# Side-chain changes in a minibinder against a MaoC-like protein

The target is a MaoC-like domain-containing protein from Bacillaceae.

Target sequence: MDKNLEGFFPKTFVILITNKMVENYANVSHDWNPIHLSIEAAKQAGYPQKVVHGMLSMAISSRLVSPLLGQSWMIQFHQIKLIAPLYVDDLLIITGSLVDHYELKIHGENQHRQVVIKGRLSLRQRV

Starting minibinder: DEYAPIITIELDEDDDNVLEVILVGIGLNKSPERVRGFVKKWLKVAYGLNVTEADVKLIELIEEDIIHEGEPRIKRTQIFRAKILAVQ

This is the structural model for those sequences.
């Protein structure tokens, strides 16, 4: 119990979402939808720029806890809601705040302070 | 008006080496076999966890006919159990 998420949170990090990151994720995930990879396709679908995969955003949010994961800690619950599109070359600004001993609220905004993700993540201590 | 969750991860109540992975998607042709490979890769990217495809099992598939953005589509929910390889 007294170990010890209180010293790690609240935590904010900022990451620039580059085209290279999105291309690499498309390769790993095999999600080749053209709205992620072609400006023309994105604009035809009504977006101003290539759209970042929602599941990439969720995976990035795990960086709030990834240094803790291993023999002592495991993901117990992780869920993200995609509130608005995130685009290539946006900054993703993620904040994790404790709402319980081992549970975080996740809040993500772009550089214009528009909310793009919200969620929850909790950890279980390994035996 | 909120965007639906894409993935939910939940640790098994009785075995902390087992994750339930719940994927919800709107689209036509993502077979469980393709999604299984994706689950393996995503768990590695997101959490650094190692699983083999043999250790990722589909336990439930739900398909619902819906209208999305004015078009008929299929909403699929796929639930997998993923058994985590032990850390050495």
């Amino acid at each position: 119990m007294d170990k010890n998420l209180e010293g790690f949170f609240p935590k904010t990090f900022v990451i620039l979402i580059t085209n290279k990151m999105v291309e690499n994720y498309a390769n790993v995930s095999h999600d080749w939808n053209p709205i992620h990879l072609s400006i023309e396709a994105a604009k035809q679908a009504g977006y101003p720029q290539k759209v970042v995969h929602g599941m990439l955003s969720m995976a990035i949010s795990s960086r709030l806890v990834s240094p803790l994961l291993g023999q002592s800690w495991m993901i117990q619950f992780h869920q993200i809601k995609l509130i608005a599109p995130l685009y290539v070359d946006d900054l993703l600004i993620i904040t994790g705040s404790l709402v319980d001993h081992y549970e975080l609220k996740i809040h993500g905004e772009n550089q214009h302070r528009q909310v793009v993700i919200k969620g929850r993540l909790s950890l279980r201590q390994r035996v | 008006d909120e965007y639906a969750p894409i993935i939910t991860i939940e640790l098994d109540e009785d075995d902390d080496n087992v994750l339930e992975v719940i994927l919800v998607g709107i689209g036509l042709n993502k077979s469980p076999e393709r999604v299984r490979g994706f689950v393996k890769k995503w768990l590695k990217v997101a959490y650094g966890l190692n699983v083999t495809e043999a250790d990722v099992k589909l336990i439930e598939l739900i398909e619902e006919d819906i209208i999305h953005e004015g078009e008929p589509r299929i909403k699929r929910t796929q639930i997998f159990r993923a058994k985590i390889l032990a850390v050495q």

All structures and outcomes here are computed, so each verdict reflects a predicted interface and not a measured affinity.

1. D16Q replaces a binder loop aspartate that only grazes the target's Met74, Arg124, Arg126 and Val127. The variant scores far below the starting design, which remains the running best. It has no reliable placement on the target, perhaps because a negative charge is useful beside the two arginines.

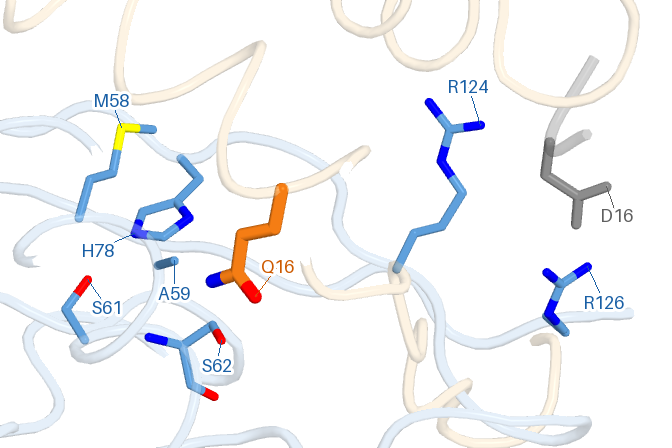
D16Q near target Arg124 and Arg126, with the old side chain gray, the new one orange and target residues blue. In every panel, a dashed line is a polar contact in that particular model; some don't hold up in repeat predictions, and the text doesn't count them.

2. Y3N exchanges a tyrosine in the binder's N-terminal loop that makes no lasting contact with the target. Predicted binding is much weaker, and the pose becomes uncertain. The contacts do not explain this loss.

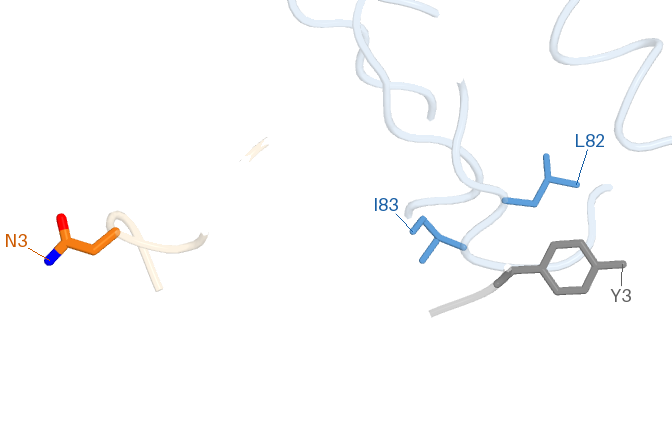
Y3N with target Leu82 and Ile83.

3. I9S and E10N alter the binder's first strand, where Ile9 packs against target His78 and shares a backbone hydrogen bond with it, while Glu10 brushes target Gln76. The pair scores far below the running best, without a dependable pose. Serine may weaken both packing and strand formation, but the two changes cannot be separated.

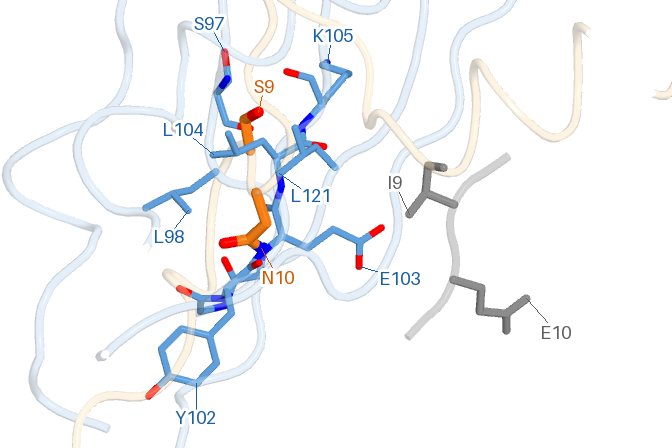
I9S and E10N with target residues including Tyr102, Leu104 and Leu121.

4. P5I and L11M come together. Binder Pro5 lightly touches target Ile80 and Lys81, and Leu11 rests against target Met74, Gln76 and Arg124, pairing its backbone with Gln76. This variant is predicted to bind far more weakly, and its position is unresolved. Added flexibility at either site could be responsible.

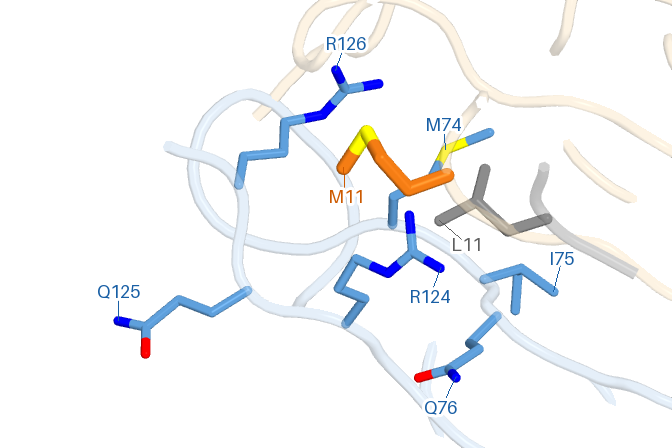
L11M with target Met74, Gln76 and Arg124.

5. T8N replaces a first-strand threonine that lies against target Phe77 and Gln79 and hydrogen-bonds to the latter. The design falls far below the running best, with no trustworthy pose. Asparagine can also form hydrogen bonds, so the likelier loss is threonine's branched shape, which favors strands.

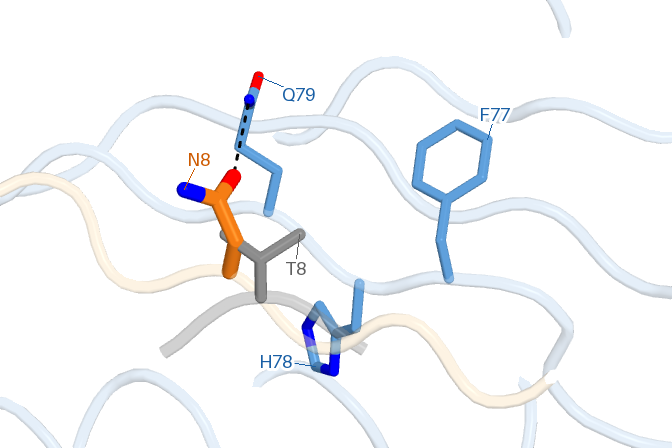
T8N with target Phe77, His78 and Gln79.

6. V87Y puts an aromatic ring in the binder's fourth strand, where the valine has no regular target partner. The result scores far below the running best and cannot be docked with confidence. No interface contact accounts for this.

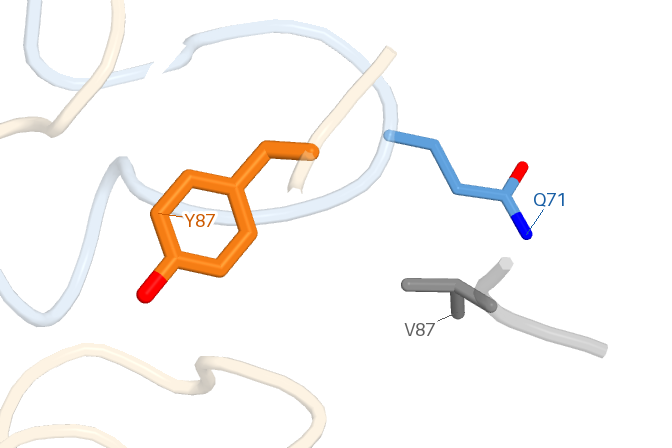
V87Y with target Gln71.

7. T8N returns alongside N17Y. Binder Thr8 contacts target Phe77 and Gln79, and the loop residue Asn17 hydrogen-bonds to target Arg126. Binding is predicted to be much weaker, and the pose is again doubtful. T8N does as much alone, so the effect of the tyrosine is unknown.

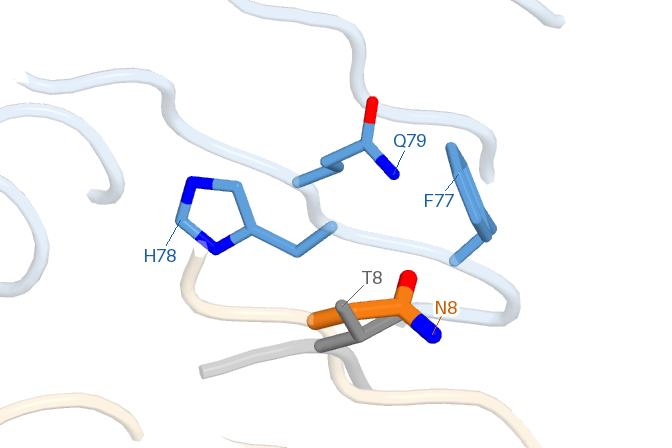
T8N with target Phe77, His78 and Gln79.

8. D16I places a hydrophobic side chain in the loop where aspartate skims target Met74, Arg124, Arg126 and Val127. It scores far below the running best, with no clear binding arrangement. Polar glutamine and nonpolar isoleucine thus fare alike, suggesting that aspartate's charge or small size matters.

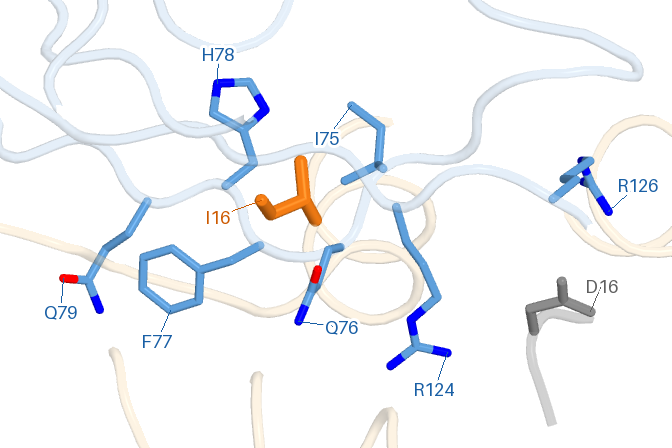
D16I with target residues including Gln76, Arg124 and Arg126.

9. I6V shortens a first-strand residue that just reaches target Ile80, and F38W enlarges a ring in the binder's first helix that packs against target Ser29 and Met55. The design scores far above the running best and replaces it, carrying both changes forward. Val6 now lies against target Gln79 and Lys81, and Trp38 against target Asp31. Binder Lys41 gains contact with target Ser29, while binder Tyr47 leaves target Leu69. Strand and helix may both sit better, though this trial cannot divide the credit.

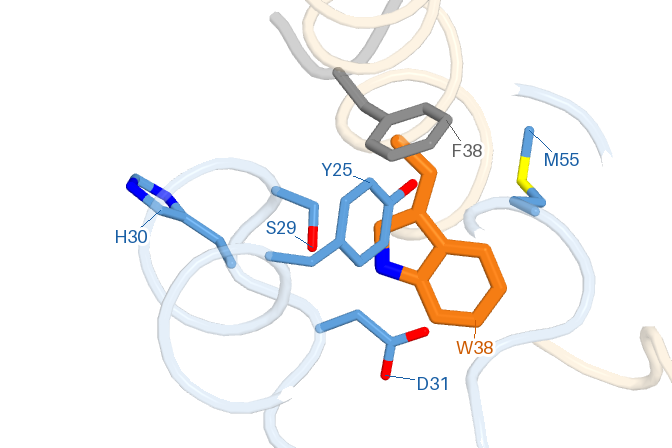
F38W with target Tyr25, Ser29, His30, Asp31 and Met55.

10. A4D and E10D introduce two aspartates. In the new running best, the loop residue Ala4 touches target Lys81, and the strand residue Glu10 lies against target Phe77. The variant is predicted to bind far more weakly and has no settled pose. Aspartate suits strands poorly and offers less surface to a ring than glutamate, although either change could be the cause.

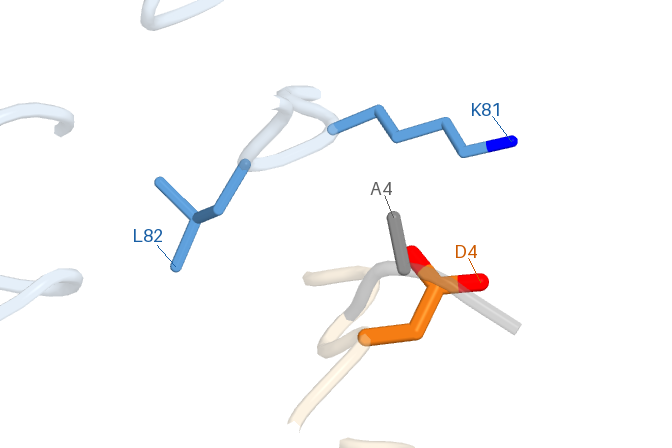
A4D with target Lys81 and Leu82.

11. W42D and A46L both fall in the first helix. Binder Trp42 covers target Met55, Met58 and Ala59 and hydrogen-bonds to the Met55 backbone; Ala46 touches target Ala59, and its backbone bonds to target Ser62. Together they score far below the running best, leaving the placement uncertain. A carboxylate probably suits this hydrophobic patch badly, and leucine may crowd it.

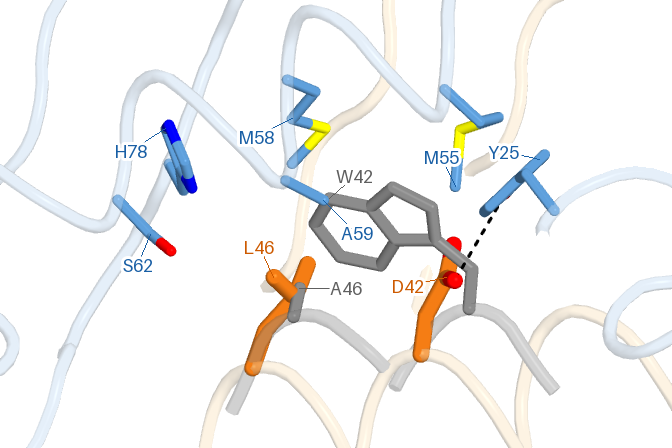
W42D and A46L with target Met55, Met58, Ala59 and Ser62.

12. P5G and K30R change two binder loops. Pro5 now packs against target Leu82 and shares a backbone hydrogen bond with it, whereas Lys30 has no persistent partner on the target. The variant scores below the running best. Gly5 keeps the bond but not the packing, Arg30 stays out of contact, and binder Asp1 and Ala4 both let go of target Lys81. A looser N-terminus is a plausible reason, though the arginine is not tested separately.

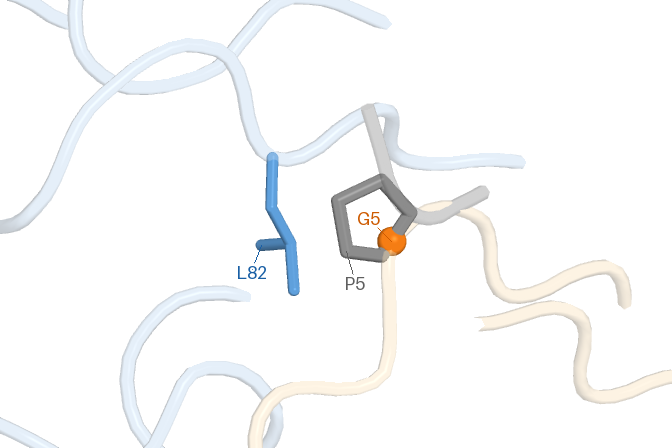
P5G with target Leu82.

13. A4W enlarges the alanine beside target Lys81, and L11H replaces the leucine that packs against target Met74, Gln76 and Arg124. Predicted binding is far weaker. Trp4 lies on target Leu82 and Pro85, while His11 bonds to Gln76 through the backbone but packs only against Met74. Binder Asp12 and Asp16 gain polar links to target Arg124 and Arg126, respectively, yet binder Asp1 loses target Lys81 and binder Trp42 loses target Ala59. The new contacts apparently do not make up for those lost.

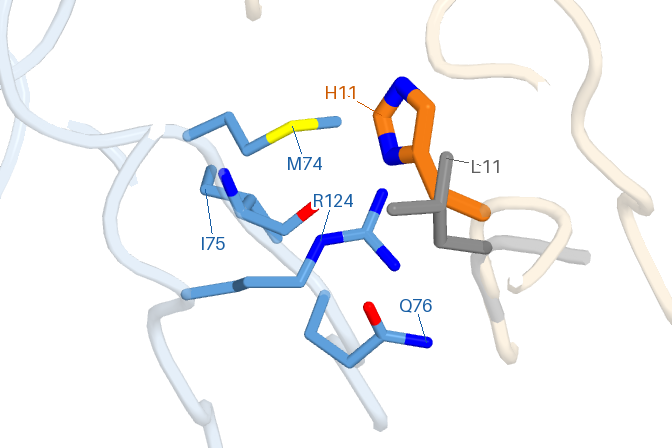
L11H with target Met74, Ile75, Gln76 and Arg124.

14. W38F restores the original phenylalanine in place of the tryptophan touching target Asp31, leaving Val6 as the only difference from the start. It scores below the running best. Phe38 packs against target Tyr25, Ser29 and Met55, and binder Tyr47 regains target Leu69, but binder Asp1, Asp16 and Lys41 lose contacts with target Lys81, Met74 and Ser29, respectively. This reversal shows that tryptophan contributes, perhaps by influencing how the whole binder sits.

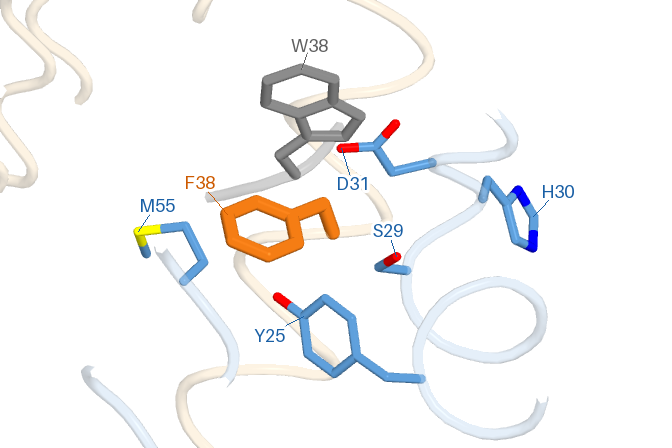
W38F with target Tyr25, Ser29, His30, Asp31 and Met55.

15. D16E is combined with W38F. In the running best, binder Asp16 touches target Met74 and forms a salt bridge with target Arg124, and Trp38 meets target Asp31. The pair is predicted to bind far more weakly, with no credible pose. The drop exceeds that of W38F alone, suggesting that position 16 needs aspartate's short reach as well as its charge.

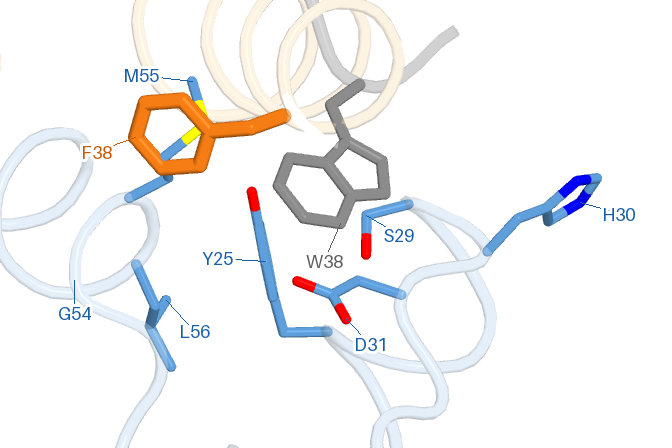
W38F with target Tyr25, Ser29, Asp31 and Met55.

16. D1E lengthens the binder's first residue, whose backbone bonds to target Lys81, and D16K reverses the charge facing target Arg124. The variant scores far below the running best and cannot be placed reliably. Repulsion between lysine and arginine would fit the other results at position 16, but D1E may contribute.

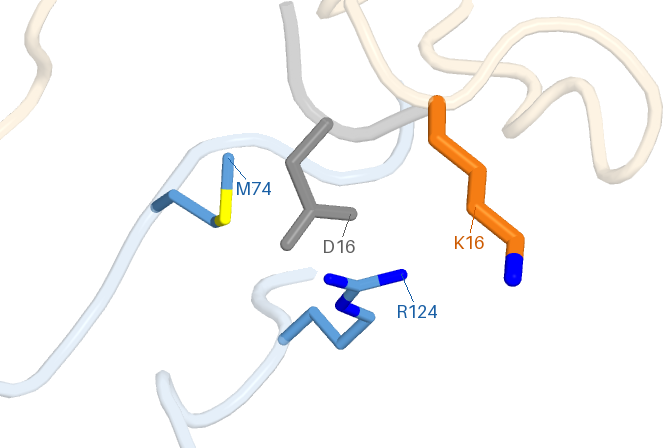
D16K with target Met74 and Arg124.

17. W42Y substitutes a smaller ring for the helix tryptophan that covers target Met55, Met58 and Ala59 and bonds to the Met55 backbone. The design is predicted to bind far more tightly and becomes the running best. Tyr42 packs against target Met58, Ala59, Ser62 and His78, and hydrogen-bonds to His78. Binder Trp38 moves from target Asp31 to Tyr25, and binder Arg34 takes up contact with Asp31. Binder Leu11 adds a backbone bond to target Gln76 but loses target Arg124, and binder Lys41 leaves target Ser29. Tyrosine probably succeeds by covering the nonpolar patch while offering its hydroxyl to the histidine.

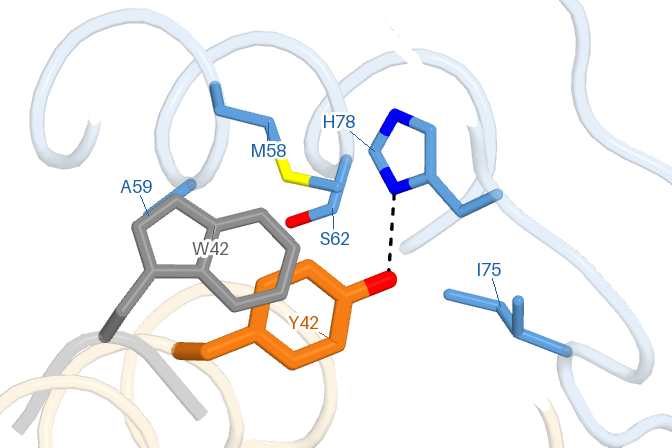
W42Y with target Met58, Ala59, Ser62, Ile75 and His78.

The best design overall carries I6V, F38W and W42Y. It scores far above the start, and its interface is predicted with confidence.

Final minibinder: DEYAPVITIELDEDDDNVLEVILVGIGLNKSPERVRGWVKKYLKVAYGLNVTEADVKLIELIEEDIIHEGEPRIKRTQIFRAKILAVQ

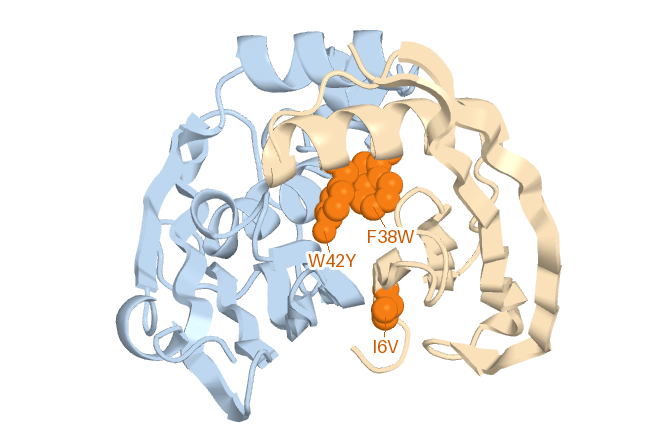
The final complex, with the target pale blue, the binder pale orange and the changed side chains as orange spheres.

The predictions favor a binder that pairs its backbone with the target strand at Gln76, His78, Ile80 and Leu82. The binder segment from Pro5 to Leu11 does this, with branched residues at positions 6 to 9: Ile7 covers target Met55 and Met58, and Thr8 bonds to target Gln79. Beside it, the binder's helix does best with two aromatic residues, tryptophan at 38 against target Tyr25, Met55 and Met58, and tyrosine at 42 reaching target His78. The short, acidic Asp16 is preferred opposite target Arg124.

The predictions disfavor replacing Asp16 or putting asparagine at position 8. Less certainly, since these changes come in pairs, they also argue against losing Pro5, replacing Ile9 or Leu11 with polar residues, or placing a charge at 42. Even positions without steady target contact, such as the binder's Tyr3 and Val87, should not be assumed free to vary.